# A nanobody against bacterial ribosomal protein uL24

The starting design was a nanobody (VHH) set against strands and loops of uL24, a protein of the bacterial large ribosomal subunit. No design here was made or assayed, so all structures and binding effects are predictions.

Target sequence: MKIQKGDKVKVLLGKDRGKEGTVEKVLAKEGRVFVERVNLYKRHVRKTGDVEGGILEIPKSLDISNVALICPNCHKATRVGYKQSLRPDGLNMEGSAKVRICRKCGKEIGKA

Starting nanobody: EVQLVESGGGVVQPGGSLRLSCAASGFDIFGRLMSWVRQAPGKGPEWVSAILGHNGKTYYADSVKGRFTISRDNSKNTLYLQMNSLRPEDTALYYCAKDNDLGYVSESDISSQGTLVTVSS

Here is the predicted structure of the unmutated complex.
Amino acid sequence: MKIQKGDKVKVLLGKDRGKEGTVEKVLAKEGRVFVERVNLYKRHVRKTGDVEGGILEIPKSLDISNVALICPNCHKATRVGYKQSLRPDGLNMEGSAKVRICRKCGKEIGKA
Amino acid sequence: EVQLVESGGGVVQPGGSLRLSCAASGFDIFGRLMSWVRQAPGKGPEWVSAILGHNGKTYYADSVKGRFTISRDNSKNTLYLQMNSLRPEDTALYYCAKDNDLGYVSESDISSQGTLVTVSS
Repeated sequence: MKIQKGDKVKVLLGKDRGKEGTVEKVLAKEGRVFVERVNLYKRHVRKTGDVEGGILEIPKSLDISNVALICPNCHKATRVGYKQSLRPDGLNMEGSAKVRICRKCGKEIGKA
Repeated sequence: EVQLVESGGGVVQPGGSLRLSCAASGFDIFGRLMSWVRQAPGKGPEWVSAILGHNGKTYYADSVKGRFTISRDNSKNTLYLQMNSLRPEDTALYYCAKDNDLGYVSESDISSQGTLVTVSS
């Protein structure tokens, strides 16, 4: 769960290298993501009587290793770390949920 | 393995409504142009409607505009067709298809069994 829907990411490789966008869908089993306005391919369609013609841009997924998370707190491309959500005093014995941490600024990376 | 499984067809009187579903597996509809196609007995296939999975933009044949609504649920990988104000000429075997041209369909675009809609009194 390194990259999640809603994360802002930077593309590291390919024709869209350096572009930034929001993750719109994660294909967790395949290790791939769809990123807003990134990795678009063109498909030409003819005008018909009731349908406009022109060029459609349709996204393809990216390998998750080809994007880097942009931390919402420090706004830098970063690696994701994790920490347990237990308090040090041991009084909260809820399950050990892991939260994502920005390795550059140390702050918790938002919603998952 | 790519599969498309249609359901929701049945017999309905003129003016009635039906909702069709298409469960997709083996690919993700988010990155596709998905269509409904129908084939009446003794006729060639007819393109009905399409939707872009990623942004939800819709397209309709003139014969169904205002009566049919295409939609999708990306989390369920499922395509829908709400059919209202049904007419006898809507009687057909309905299929979903991926990545065919807008407004165009051939027999090779049909890879499933479909779901039968019959509109009759």

Numbering runs sequentially along each chain and follows no antibody scheme.

Binder Asp28 and Phe30 sat around target Lys25, while binder Leu52 and His54 lay along the target strand from Leu56 to Pro59. The nanobody's CDR3 loop met target Arg43 through Asp99, Asn100 and Asp101, and placed Leu102 among hydrophobic side chains. Binder Trp47 and Asp62 reached the target loop carrying Asp50 and Val51.

Each round of swaps was built on and compared with the reference, the best design up to that point.

## The Pro59 strand and the Asp50 loop

Round 1 made p.His54Phe, replacing a histidine that rested on target Pro59. Predicted affinity fell sharply. The variant could not be placed reliably on the target, so perhaps this site needed histidine's smaller size or its polar nitrogens.

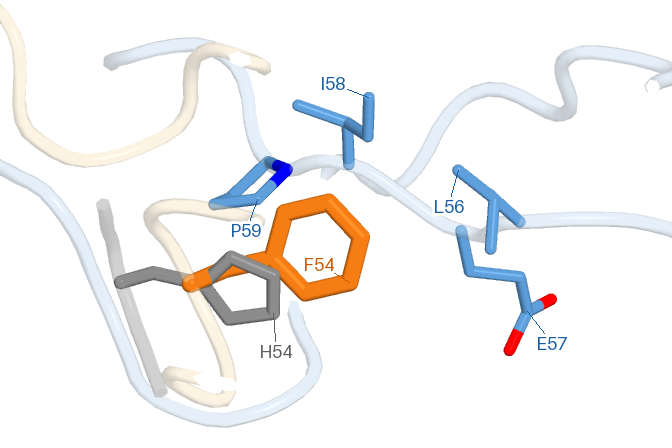
The swap p.His54Phe near target Ile58 and Pro59, with the old side chain gray, the new one orange and target residues blue. The close-ups each come from a single predicted structure, whose polar contacts are dashed; the text follows the consensus of the predictions, so the two can differ.

In round 2, p.Tyr59Met replaced a tyrosine that grazed target Val51 and Leu56. This was a better predicted binder and became the reference. Met59 packed against target Val51, and binder Tyr60 gained backbone hydrogen bonding with target Asp50. Binder Trp47 left Val51, while binder Asp62 met target Gly49 and lost its close approach to Asp50's like charge. The flexible methionine probably let this loop settle more comfortably.

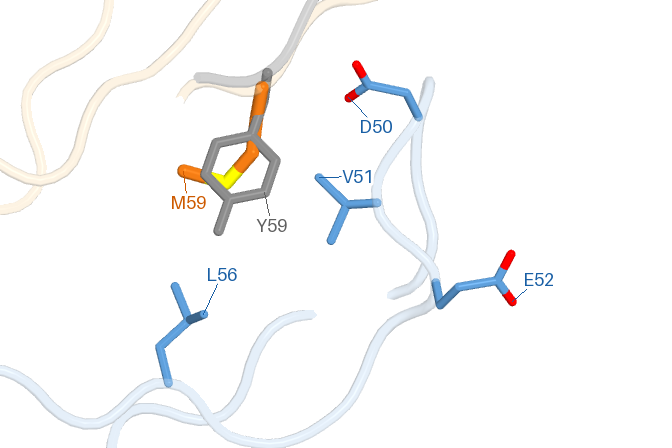
The swap p.Tyr59Met beside target Asp50, Val51 and Leu56.

## The Arg43 and Arg46 region and the Phe34 patch

Round 3 combined p.Leu33Ile + p.Asn100Asp. Leu33 had brushed target Arg43 and Ile58, and Asn100 had made a backbone hydrogen bond to that arginine. Predicted affinity was far lower. No dependable complex emerged, and the effects of the two swaps could not be separated.

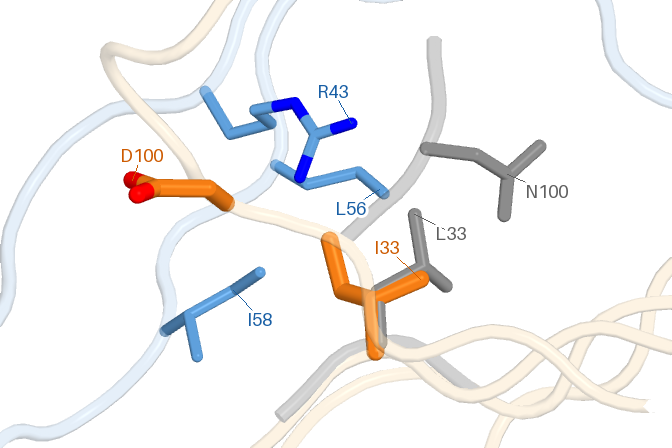
The swaps p.Leu33Ile + p.Asn100Asp with target Arg43, Leu56 and Ile58.

Round 4 tried p.Phe30His + p.Asp101Ser + p.Tyr104Phe. Phe30 had lain against target Glu24, Lys25 and Phe34. In the reference, Asp101 only skimmed target Arg43 and Arg46, and Tyr104 leaned on the latter. The result was a much poorer predicted binder, with no settled position. Losing a hydrophobic ring, a charge or a hydroxyl could each have contributed.

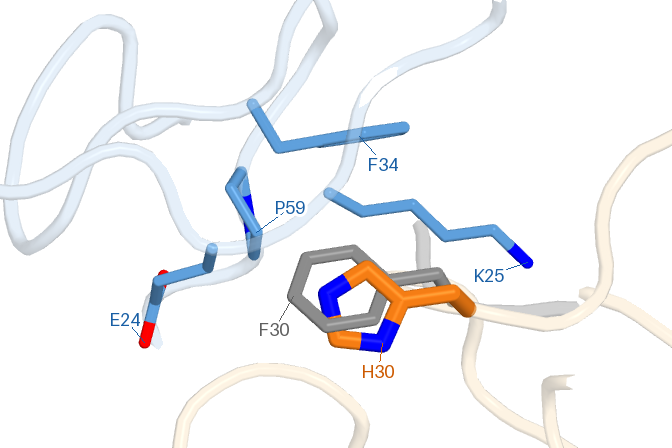
The swap p.Phe30His among target Glu24, Lys25 and Phe34.

Round 5 brought p.Met59Tyr + p.Asn100Ile + p.Gly103Glu. On the target, Met59 had contacted Val51, Asn100 had bonded to Arg43, and Gly103 had just reached Thr48. Predicted affinity fell. Tyr59 and Ile100 kept those contacts and Glu103 formed a salt bridge with target Arg46, but binder Leu52 lost target Leu56, and binder Leu102 lost target Val45 and Val51. The lost hydrophobic packing may have outweighed the new charge pair.

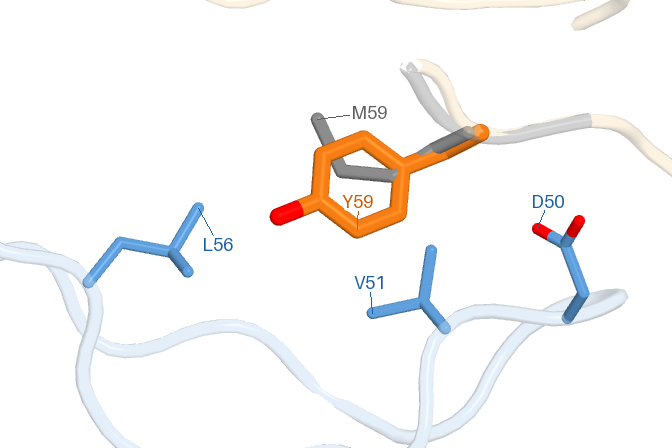
The swap p.Met59Tyr near target Asp50, Val51 and Leu56.

In round 6, p.Gly31Met + p.Tyr104Gln changed a glycine at the fringe of target Phe34, Ile58 and Pro59, along with the tyrosine on target Arg46. Predicted affinity fell steeply, and the binding geometry was uncertain. Crowding at position 31 and loss of the aromatic ring were both plausible causes.

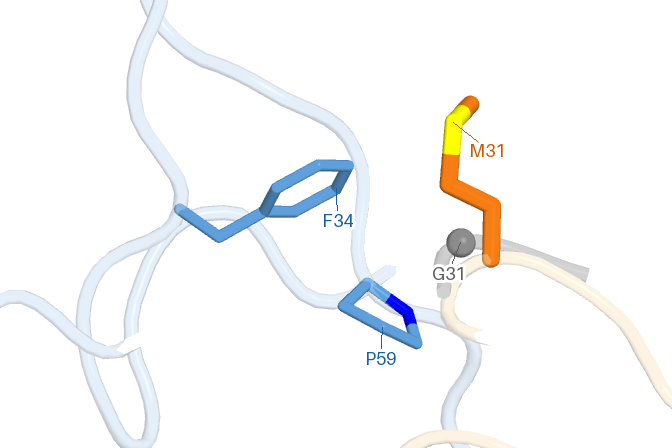
The swap p.Gly31Met beside target Phe34 and Pro59.

Round 7 made only p.Phe30Ile, at the ring lying on target Glu24, Lys25 and Phe34. This was a far poorer predicted binder that found no reliable fit. Hydrophobicity alone seemed insufficient, since a branched side chain lacks the flat face that phenylalanine offers to a neighbouring ring and to the stems of charged residues.

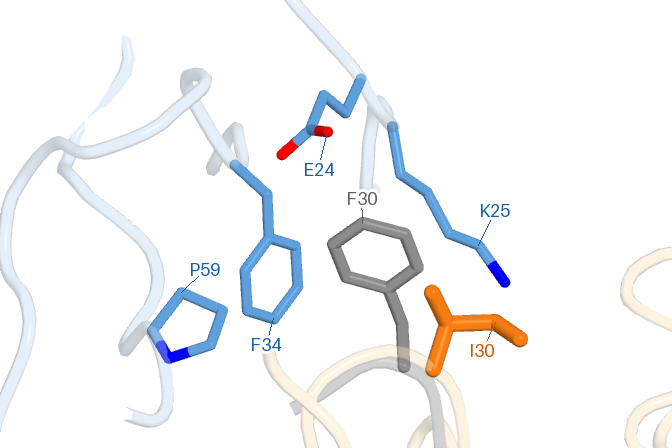
The swap p.Phe30Ile with target Glu24, Lys25 and Phe34.

Round 8 paired p.Asn100Asp + p.Tyr104Trp, at residues that met target Arg43 and Arg46 respectively. Predicted affinity was lower. Both contacts survived, and binder Leu102 added a backbone hydrogen bond to target Thr48, so the contacts did not explain the decline.

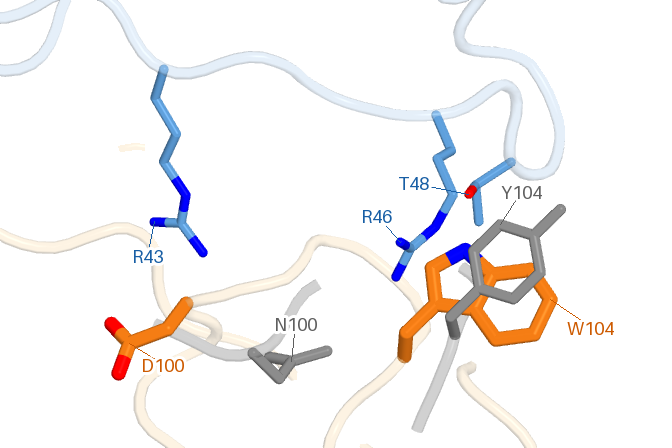
The swaps p.Asn100Asp + p.Tyr104Trp near target Arg43, Arg46 and Thr48.

## Lys25 and the hydrophobic strand surfaces

Round 9 introduced p.Asp28Met + p.Phe30Leu + p.Leu52Trp. On the target, Asp28 had touched Leu27 and formed a salt bridge with Lys25, Phe30 had covered the Phe34 patch, and Leu52 had rested on Leu56 and Ile58. Predicted affinity was much lower. With no trustworthy complex to inspect, the lost charge, lost ring and added bulk all remained suspects.

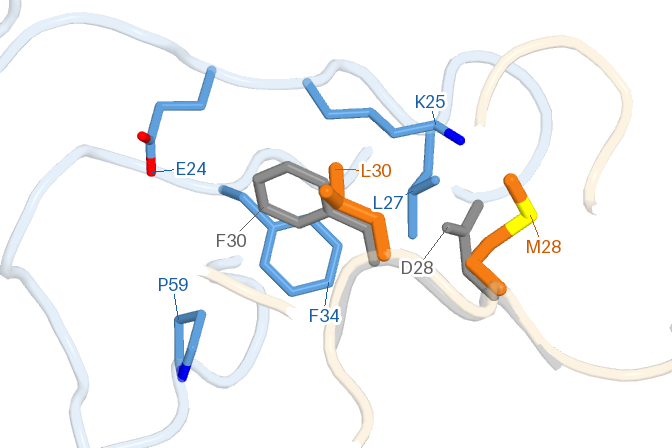
The swaps p.Asp28Met + p.Phe30Leu beside target Lys25, Leu27 and Phe34.

Round 10 made p.Arg32Asn + p.Leu102Asn + p.Tyr104Trp. Binder Arg32 had grazed target Ile58, Leu102 had packed against target Val45 and Val51, and Tyr104 had lain on target Arg46. The variant was a much poorer predicted binder whose placement was unresolved. A polar amide would probably suit those valines badly, although that swap was not isolated.

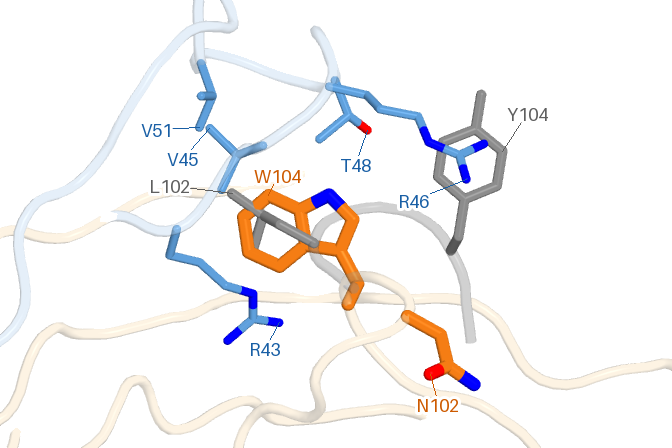
The swaps p.Leu102Asn + p.Tyr104Trp with target Val45, Arg46 and Val51.

In round 11, p.Gly31Arg altered the glycine bordering target Phe34, Ile58 and Pro59. Predicted affinity fell a long way, and no convincing arrangement appeared. Together with round 6, this suggested little room for a long side chain, or a backbone shape that needed glycine.

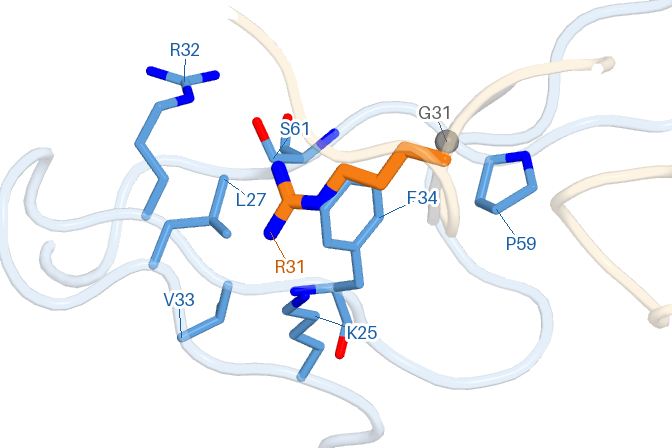
The swap p.Gly31Arg near target Lys25, Phe34 and Pro59.

Round 12 tried p.Asp28Glu + p.Leu52Met, changing the partner of target Lys25 and the leucine on target Leu56 and Ile58. Predicted affinity was far lower, with no secure docking. Charge and hydrophobicity were preserved, so length or shape probably mattered at one or both sites.

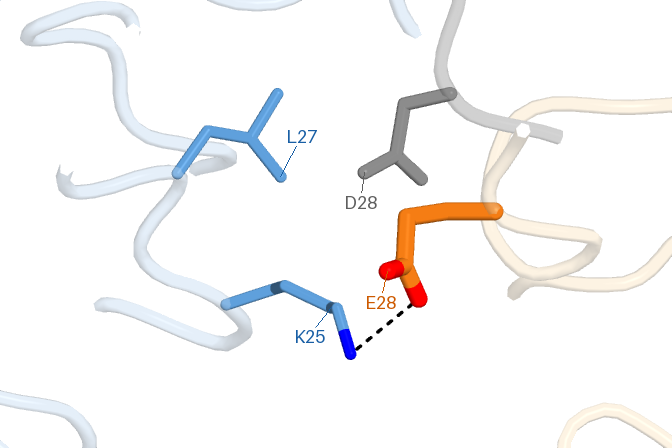
The swap p.Asp28Glu beside target Lys25 and Leu27.

## Pro59 and the CDR3 contacts

Round 13 applied p.His54Phe to the Met59 reference, where the histidine still touched target Pro59. It was again a far poorer predicted binder. No clear binding mode emerged, suggesting that Met59 did not ease the demands on position 54.

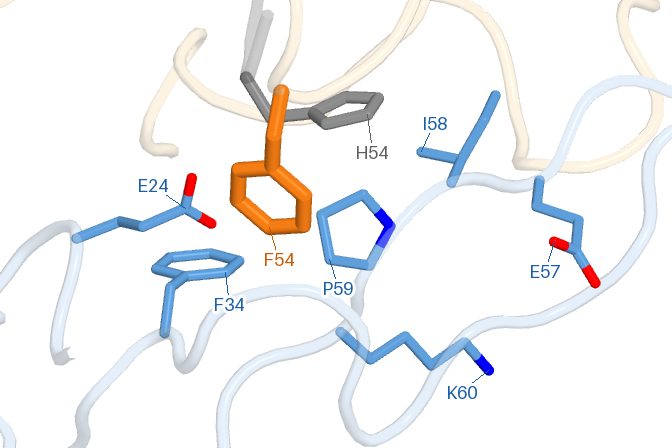
The swap p.His54Phe with target Phe34, Ile58 and Pro59.

Round 14 combined p.Arg32Ser + p.Asn100Ile + p.Tyr104Asp. The old residues had, respectively, brushed target Ile58, bonded to target Arg43 and leaned on target Arg46. Predicted affinity rose, and all three swaps entered the reference. Ile100 kept the backbone hydrogen bond, which requires no polar side chain. Ser32 and Asp104 made only marginal contact, and binder Leu102 lost target Val51, so the contacts left the gain unexplained.

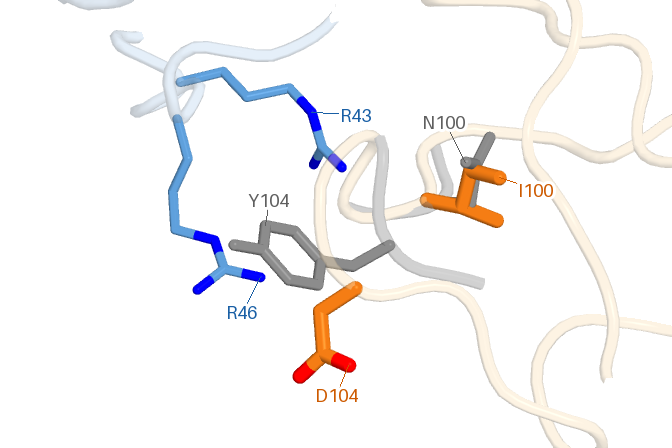
The swaps p.Asn100Ile + p.Tyr104Asp near target Arg43 and Arg46.

Round 15 put p.His54Phe into this reference, once more at the contact with target Pro59. Predicted affinity fell heavily, and the complex was poorly defined. The same result in three backgrounds pointed to a local preference for histidine over phenylalanine.

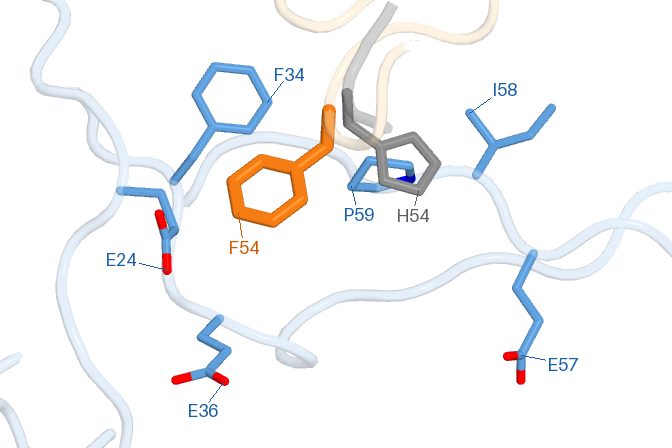
The swap p.His54Phe beside target Phe34, Glu57 and Pro59.

In round 16, p.Ser32Thr + p.Asp104Tyr replaced residues that scarcely reached target Ile58 and Arg46, respectively. Predicted affinity was higher, and both swaps were kept. Thr32 remained peripheral, whereas the restored Tyr104 packed against target Arg46 and hydrogen-bonded to the backbone of target Lys47. Binder Asp99 gained a salt bridge with target Arg43, and binder Leu102 met target Thr48. Closer seating of CDR3 could explain the rise, though neither swap was tried alone.

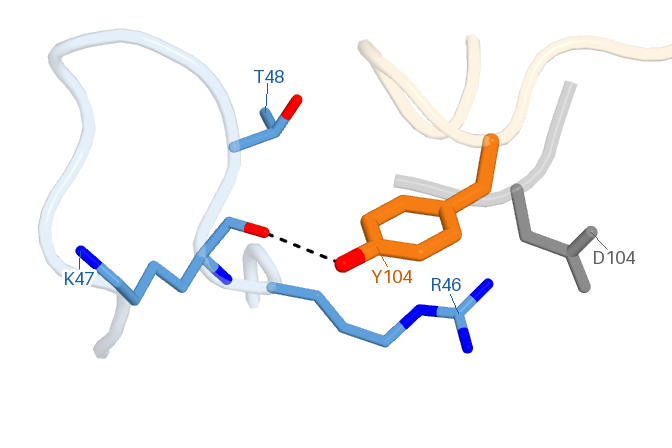
The swap p.Asp104Tyr with target Arg46, Lys47 and Thr48.

Round 17 made p.Leu33Phe + p.Leu52Phe + p.Lys57His. On the target, Leu33 had skimmed Arg43, Val45, Leu56 and Ile58, Leu52 had packed against the last two, and Lys57 had grazed Leu56. This was a much poorer predicted binder that could not be positioned with confidence. Two larger rings may have crowded the same strand surface.

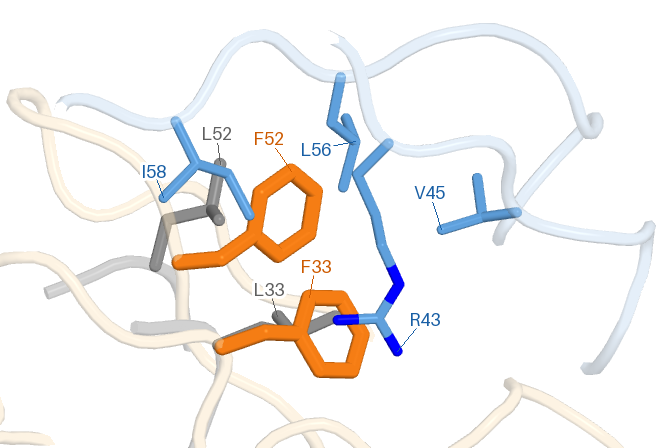
The swaps p.Leu33Phe + p.Leu52Phe near target Val45, Leu56 and Ile58.

## The whole interface

The round 16 design ranked best and was a far better predicted binder than the start, from which it differed by p.Arg32Thr + p.Tyr59Met + p.Asn100Ile. Its interface was modelled with confidence.

Final nanobody: EVQLVESGGGVVQPGGSLRLSCAASGFDIFGTLMSWVRQAPGKGPEWVSAILGHNGKTMYADSVKGRFTISRDNSKNTLYLQMNSLRPEDTALYYCAKDIDLGYVSESDISSQGTLVTVSS

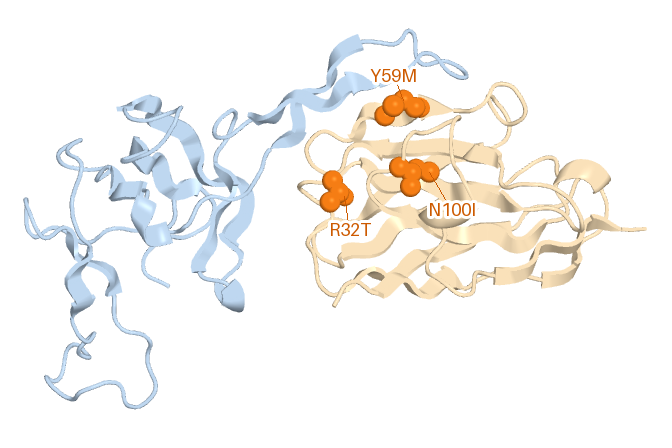
The final complex, with the target pale blue, the binder pale orange and side chains that differ from the start as orange spheres.

The predictions favored acidic side chains facing the target's basic ones: binder Asp28, Asp99 and Asp101 paired with target Lys25, Arg43 and Arg46, respectively. They also favored closely fitted packing, with aromatic Phe30 on the target's Phe34 patch, aliphatic Leu52 on target Leu56 and Ile58, and the small polar ring of His54 on target Pro59.

Along the target loop, the preferred design placed flexible Met59 on target Val51, hydrophobic Leu102 on target Val45 and Thr48, and Tyr104 across target Arg46. Target Asp50 was held by the binder's Tyr60 backbone and a salt bridge from binder Lys65. Binder position 100 bonded through its backbone and accepted isoleucine.

The predictions argued most directly against phenylalanine at binder position 54, isoleucine at 30 and arginine at 31. Larger residues at 52, replacements at 28 or 33, aspartate at 100 and a polar residue at 102 also looked best avoided, though each was seen only alongside other swaps.